Scientist: How does a binder cover a patch of leucines and isoleucines while also satisfying the polar side chains and backbone groups around it? That is the problem at this site on a DUF3368 domain-containing protein from Cyanobacteriota.

The target is: MKIVFNSSPLIFFSQLGFLEKSLDSNDNFYLPATVQQEINAKQDQSSETLNKLINQQKLIILNIKLISLANSLNERLGKGESDAITLGIELQTDYIILDDFAARKEALHLGLNAKGTLAIIRKLLKEGKIEIENLESFYQRLREINFRVKREIFESIFGD

The starting minibinder, 88 residues long, is: MPRVRFADVPEEERKEITDLHAVVLNKINELLKTAGGAQRDFLEAMKDLLGQFYEKVLNVEPEEEIPEREIRTVFAVLKILKKILYAQ

A model of the two together, with the target as the first chain:
């Protein structure tokens, strides 16, 4: 499968320690150059982890070609989100990973299969690739890294 | 993911998508006659995308099933490209 990432999911996966496991498949993982630049601007552990995985060719950086399409999207969305959606269209991507609600809604309107960070974490849990021993501790960890999610939404995704 | 045959899409919708593809492609080819530089690069990228839409969705064998969301992508993106091309 072809999978396009925006900045936010990559940063959170890195901070939670799930990034390498999220890329552990025979799929092809892509991001636009703008998204790499946004992450590298932080010059932190997420930037270092991302660059390592790019150097290992586990993530592939591409420049978008449909600039006017991206500019049209950028009227309502952030630059990274607009470029990620444009790249998803250019690649005919199977999934696009976006956390912003407006960005996910726009991607779905364009027929892209948009998923958020928590949906991917739930998938990794179901596949046995990661473990979460205590859901309350995990929720507190999300707050510590500034992943904003309402308690009710968190419980609907992970509550059994 | 739901899969459908493009031939099983209602005839009116199939015609609308096919006509829109032709309208956008014809406009791209018109603009390419005088385009240079970045404008030409952009138009060539759009033409490549329309070629992929044609091969994957519009020109498949009638019995072939494709992901339903790909039909939605083709239609939605063609509408946006038409708006962009005719606003310029």
């Amino acid at each position: 499968m072809k999978i396009v990432f925006n900045s936010s999911p990559l940063i959170f996966f890195s901070q939670l320690g799930f990034l390498e496991k999220s890329l552990d498949s025979n799929d092809n993982f892509y991001l636009p150059a703008t998204v790499q630049q946004e992450i590298n601007a932080k010059q932190d552990q997420s930037s270092e982890t991302l660059n390592k995985l790019i150097n290992q060719q586990k993530l592939i950086i591409l420049n978008i070609k449909l600039i006017s399409l991206a500019n049209s999207l950028n009227e309502r969305l952030g630059k990274g989100e607009s470029d990620a959606i444009t790249l998803g269209i250019e690649l005919q991507t199977d999934y696009i990973i976006l956390d912003d609600f407006a960005a996910r809604k726009e991607a779905l309107h364009l027929g892209l299969n948009a998923k958020g960070t928590l949906a991917i974490i739930r998938k990794l849990l179901k596949e046995g690739k990661i473990e979460i021993e205590n859901l309350e501790s995990f929720y507190q960890r999300l707050r510590e890294i500034n992943f904003r999610v309402k308690r009710e939404i968190f419980e609907s995704i992970f509550g059994d | 993911m739901p899969r459908v045959r493009f031939a099983d899409v209602p005839e009116e919708e199939r015609k609308e998508i096919t006509d829109l593809h032709a309208v956008v492609l014809n406009k791209i080819n018109e603009l390419l006659k005088t385009a240079g530089g970045a404008q030409r690069d952009f138009l060539e990228a759009m033409k490549d995308l329309l070629g992929q839409f044609y091969e994957k969705v519009l020109n498949v064998e009638p019995e072939e099933e494709i992901p339903e969301r790909e039909i939605r992508t083709v239609f939605a993106v063609l509408k946006i490209l038409k708006k962009i091309l005719y606003a310029q």

Colleague: The structures and binding outcomes here all come from computation rather than measurement. At the start, the binder's second helix lies against target K65, L66, S68, I89 and Q92. Its third helix meets target L69, I89 and L110, among others, and hydrogen-bonds to the target's backbone.

Scientist: What does M46Q do in the binder's second helix?

Colleague: It is predicted to destabilize the complex greatly. M46 rests against target L66, whereas the glutamine candidate has no reliable placement, so its contacts are unknown. A polar amide may be a poor partner for that leucine. The starting sequence remains the working design.

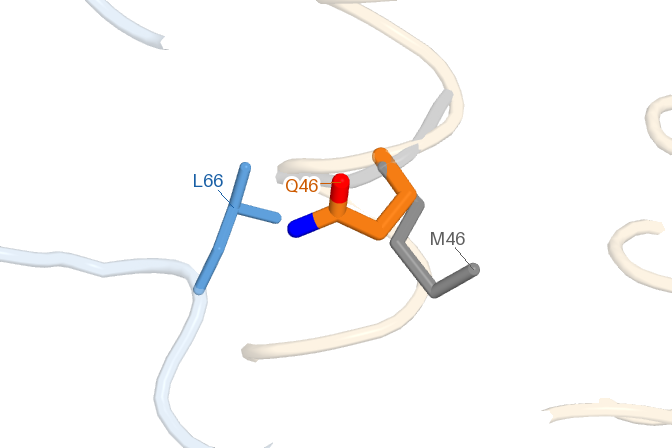
M46Q laid onto the earlier design's pose near target L66, with the old side chain gray, the new one orange and the target blue. Each close-up shows one of several predicted models, with close polar atoms joined by dashes; some don't hold up in repeat predictions, and the text doesn't count them.

Scientist: And A45I, one residue earlier?

Colleague: That candidate is expected to be a weaker binder. A45 sits against target K65, and with isoleucine the binding arrangement becomes uncertain. A rigid, beta-branched side chain may fit badly here, though no contacts confirm that. Alanine stays.

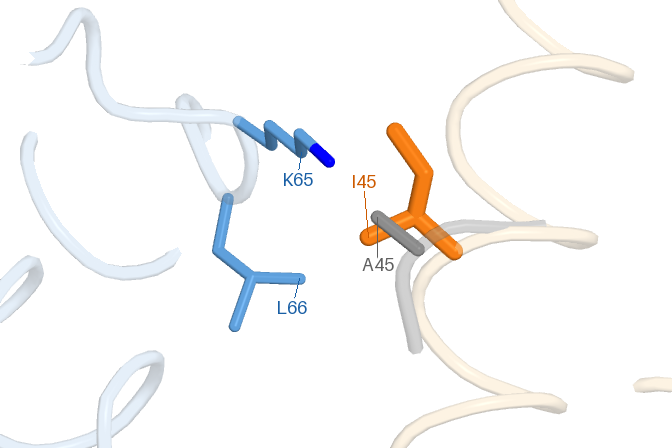
A45I with target K65 and L66.

Scientist: What about an aromatic ring at binder position 46, with M46Y?

Colleague: It is predicted to destabilize the complex, so methionine is kept. Again there is no trustworthy arrangement to inspect. My inference is that a flexible chain settles against target L66 more easily than a broad, stiff ring.

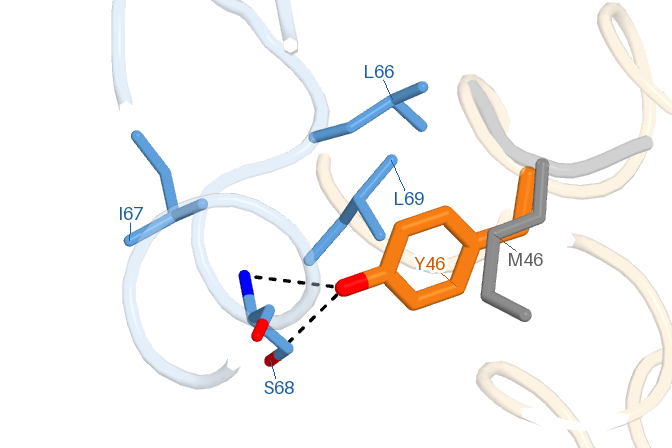
M46Y with target L66, I67, S68 and L69.

Scientist: On the binder's third helix, how does A76E fare?

Colleague: It is predicted to stabilize the complex greatly. Alanine touches only target L110, while glutamate keeps that contact and reaches target H109, lying against it and forming a hydrogen bond. Binder R72 also engages H109, bonding to both its side chain and its backbone, although binder T73 loses a bond to the backbone of target G111. Giving the histidine two polar partners plausibly outweighs that loss. A76E enters the working design.

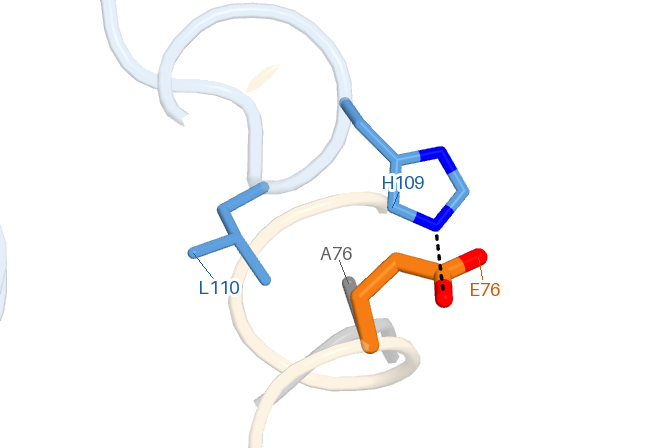
A76E with target H109 and L110.

Scientist: What happens with F53N, in the second helix?

Colleague: A weaker binder is expected. F53 only grazes target Q92. Asparagine makes fuller contact with it, but binder K56 loses its own contact with Q92. That exchange doesn't clearly explain the result. Asparagine's low helix propensity, or the loss of the ring's bulk, could contribute. F53 is retained.

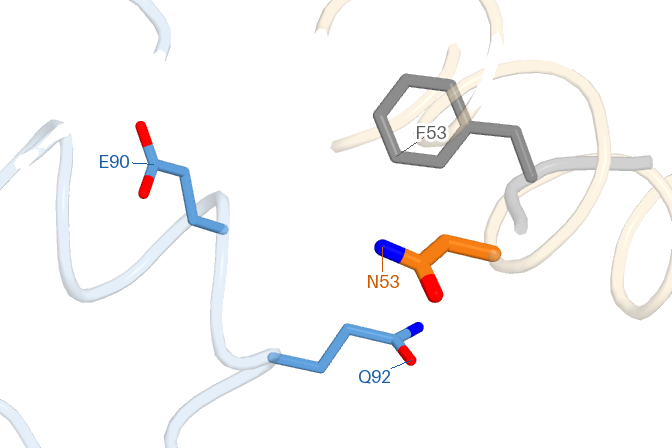
F53N with target E90 and Q92.

Scientist: And reversing a charge on the third helix, with E70R?

Colleague: This replacement is predicted to stabilize the complex. E70 has no consistent target contact, and arginine merely brushes target Q92, while binder K56 loses its contact there. The contacts explain little, but removing a negative charge near target D94 may help. The working design now carries A76E+E70R.

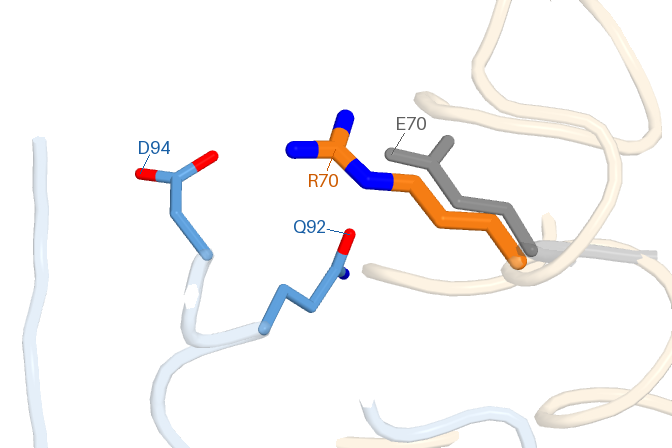
E70R with target Q92 and D94.

Scientist: What does F42D do on the second helix?

Colleague: It is expected to give a stronger binder. In the working design, F42 leans on target I67. Aspartate instead hydrogen-bonds to the backbone of target I67 and S68 and to the S68 side chain. Those residues begin a target helix, where free backbone NH groups suit a carboxylate, so it probably acts as a cap. Binder A45 also gains contact with target L66, and binder I84 with target S72. F42D is carried forward.

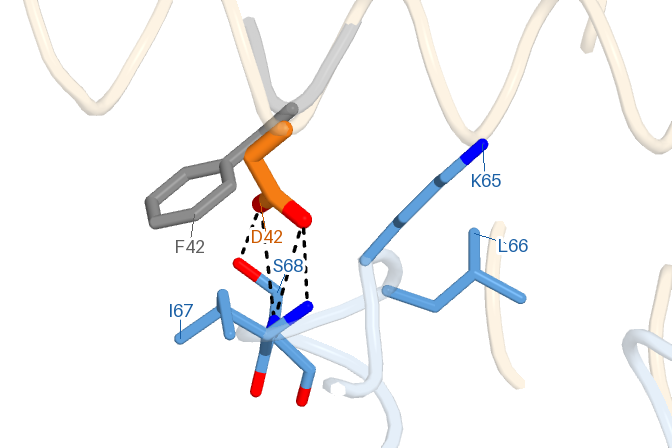
F42D with target K65, L66, I67 and S68.

Scientist: How about M1L, in the loop at the binder's start?

Colleague: Predicted stability is about the same. Methionine lies against target Y95 and N113, both in strands, while leucine only skims N113. That suggests these contacts contribute little. The working design keeps M1.

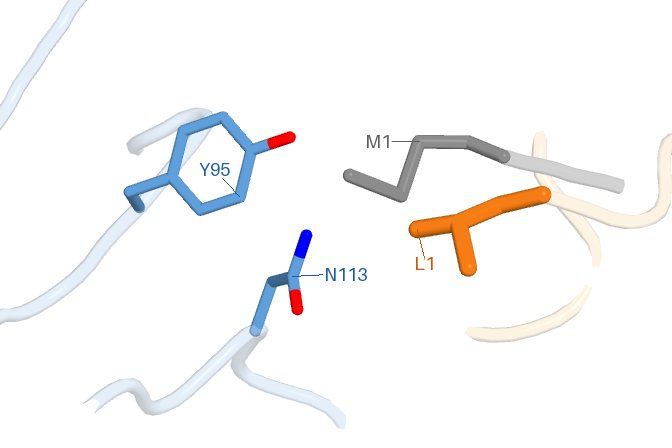
M1L with target Y95 and N113.

Scientist: And L81I, in the third helix?

Colleague: It is expected to bind about as well. Neither side chain has a lasting contact with the target, and binder R69 loses its contact with target N113 at no evident cost. L81 stays.

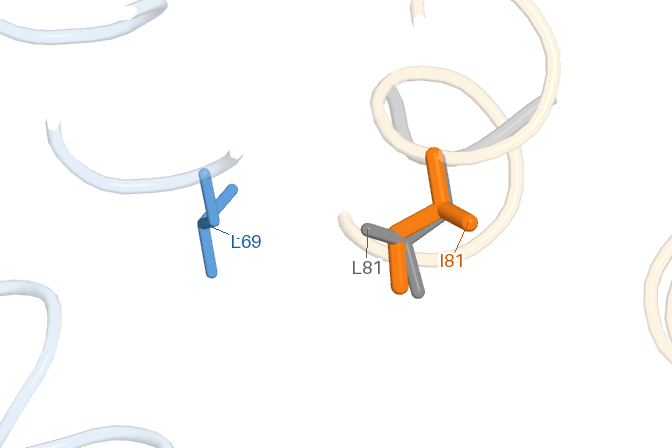
L81I with target L69.

Scientist: Returning to binder position 70, what comes of R70Y?

Colleague: The complex is predicted to be about equally stable. Where arginine brushes target Q92, tyrosine rests on it and forms a hydrogen bond. Binder K56 also bonds to Q92, and binder R69 to the backbone of target G111. Added bonds need not bring a net gain, since polar groups give up water to form them. The result also fits the idea that removing glutamate is what counts here. R70 remains.

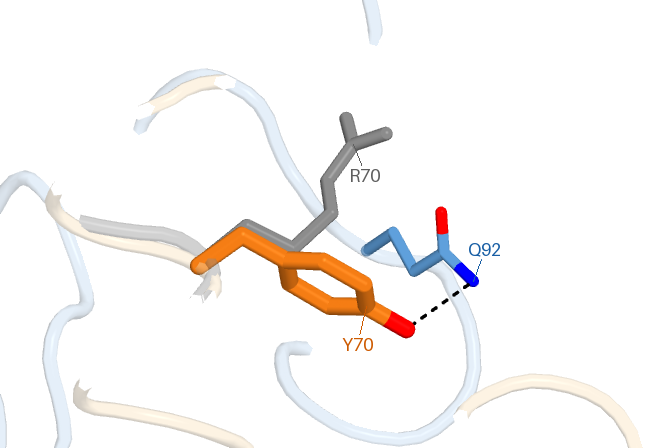
R70Y with target Q92.

Scientist: What about R72K, on the same helix?

Colleague: It is expected to be neither a stronger nor a weaker binder. Lysine still lies against target H109 and G111 but lacks arginine's hydrogen bonds to H109. Those bonds therefore seem dispensable, at least with binder E76 present. The replacement is not adopted.

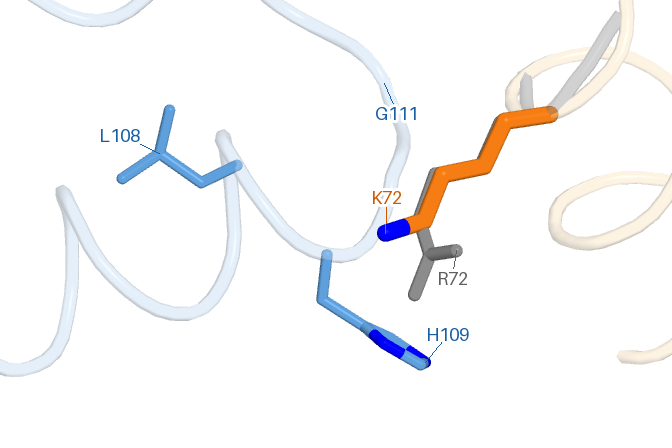
R72K with target L108, H109 and G111.

Scientist: How does Q52H fare in the second helix?

Colleague: It leaves predicted stability essentially unchanged. Glutamine lightly touches target E90 and Q92. Histidine settles against Q92, while binder R69 loses its bond to the backbone of target T93. These changes may cancel, or both may be minor. Q52 is kept.

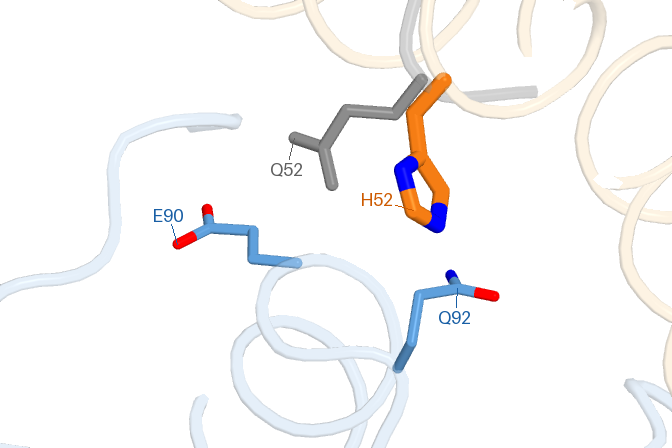
Q52H with target E90 and Q92.

Scientist: And V57I, further along that helix?

Colleague: Similar binding is expected. Neither residue keeps in touch with the target. Elsewhere, binder R70 gains a hydrogen bond to the backbone of target Q92 and a salt bridge with target D94, without apparent benefit. Valine stays.

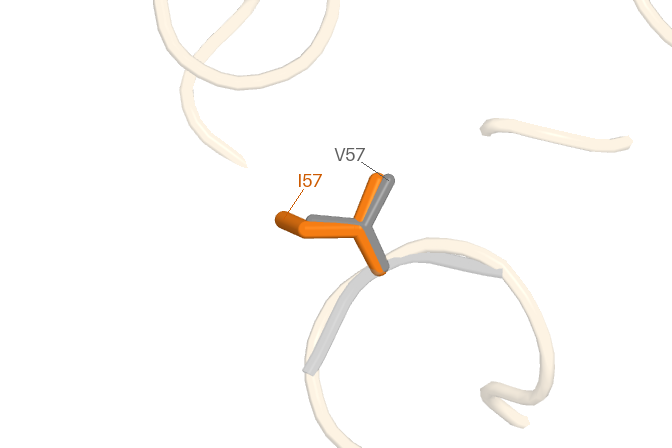
V57I, with no target residue close enough to be drawn.

Scientist: What does I80L do on the third helix?

Colleague: It is predicted neither to stabilize nor to destabilize the complex. Both isomers sit against target L69, and with leucine, binder I84 reaches L69 too. This hydrophobic spot appears to accept either shape. The working design retains I80.

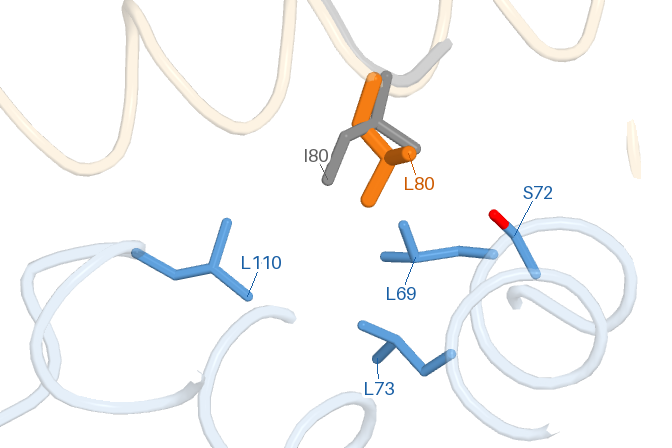
I80L with target L69, S72, L73 and L110.

Scientist: What about a charge at binder position 46, with M46K?

Colleague: The candidate is expected to be a comparable binder. Lysine preserves the contact with target L66 and adds a hydrogen bond to target S68, while binder D42 no longer nestles against that serine. Lysine's long, flexible hydrocarbon stretch may mimic methionine in a way that glutamine and tyrosine cannot. However, those two candidates lack A76E+E70R+F42D, so the comparison is imperfect. M46 remains.

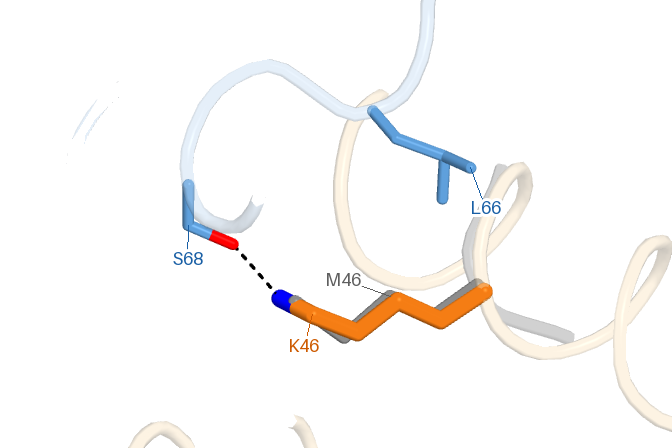
M46K with target L66 and S68.

Scientist: And A45E, next to it?

Colleague: Predicted stability holds level. Alanine touches target K65 and L66, while glutamate touches only K65, with no salt bridge despite the opposite charges. Binder K56 regains contact with target Q92. Since a longer side chain is tolerated, isoleucine's problem may be its branching, though the surrounding design differs here too. A45 is kept.

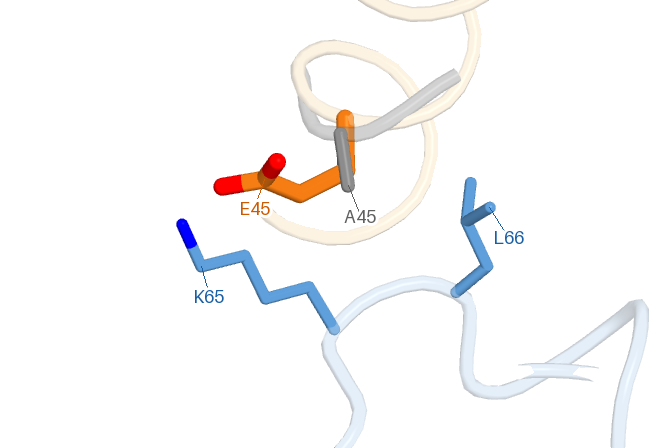
A45E with target K65 and L66.

Scientist: What comes of Q52Y, also in the second helix?

Colleague: It is expected to bind much like the working design. Tyrosine lies against target Q92, replacing glutamine's glancing contacts with E90 and Q92. Meanwhile, binder L49 loses contact with target L66, and binder R69 with target N113. As with histidine, a ring here brings no net advantage, and Q52 stays.

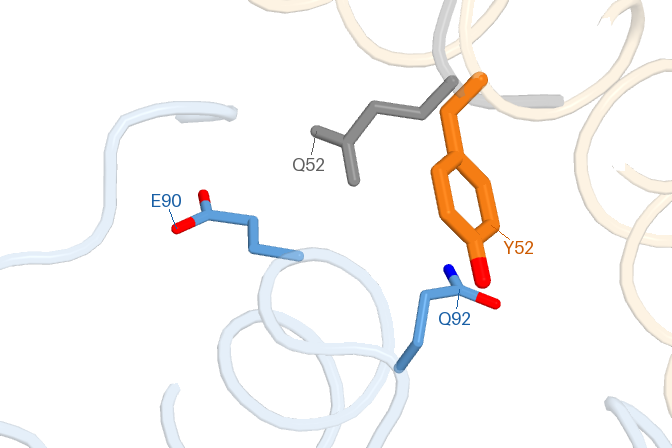
Q52Y with target E90 and Q92.

Scientist: And R72N, on the third helix?

Colleague: No real change in stability is predicted. Asparagine keeps the bond to the backbone of target H109 but gives up arginine's other contacts with H109 and G111. Binder R69 gains a bond to the backbone of target G111. Position 72 apparently needs neither length nor positive charge. R72 is retained.

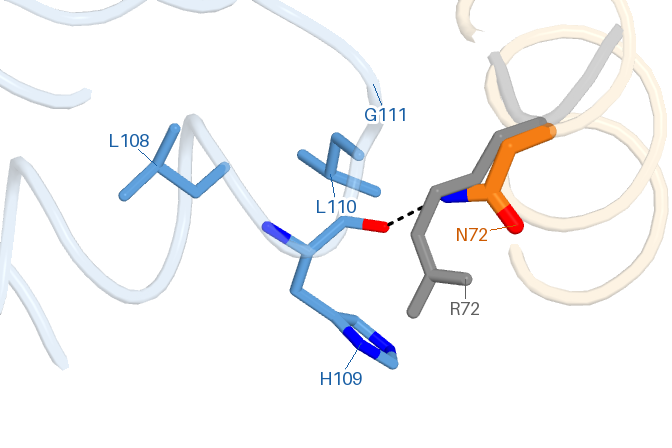
R72N with target L108, H109, L110 and G111.

Scientist: Which design comes out best overall?

Colleague: The one carrying F42D+E70R+A76E. It is expected to be a much stronger binder than the start, and its interface is predicted with confidence.

Its sequence is: MPRVRFADVPEEERKEITDLHAVVLNKINELLKTAGGAQRDDLEAMKDLLGQFYEKVLNVEPEEEIPERRIRTVFEVLKILKKILYAQ

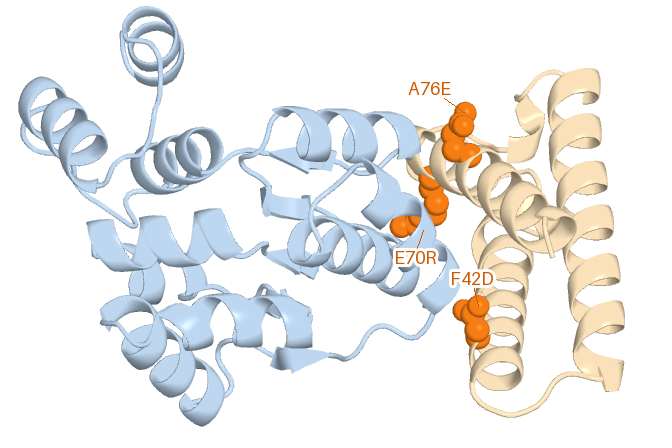
The whole final complex, with the target pale blue, the binder pale orange and the side chains that differ from the start as orange spheres.

Scientist: So what does this target want from a binder?

Colleague: The predictions favor a hydrophobic center with well-placed polar partners around it. Binder M46, L49, V77 and I80 cover target L66, I89 and L69, although no candidate tests positions 49 or 77. Position 46 seems to prefer a long, flexible chain, and position 80 takes isoleucine or leucine.

Around that center, they favor glutamate at binder position 76 to engage target H109, the largest predicted gain, and aspartate at 42 to meet the backbone of target I67 and S68. At binder position 70, arginine is preferred to glutamate, and tyrosine serves about as well. Binder positions 1, 52, 57, 72 and 81 tolerate the replacements tried, and extra contacts with target Q92 offer no evident reward.

The predictions disfavor glutamine or tyrosine at binder position 46, isoleucine at 45 and asparagine in place of F53, each judged in just one surrounding design.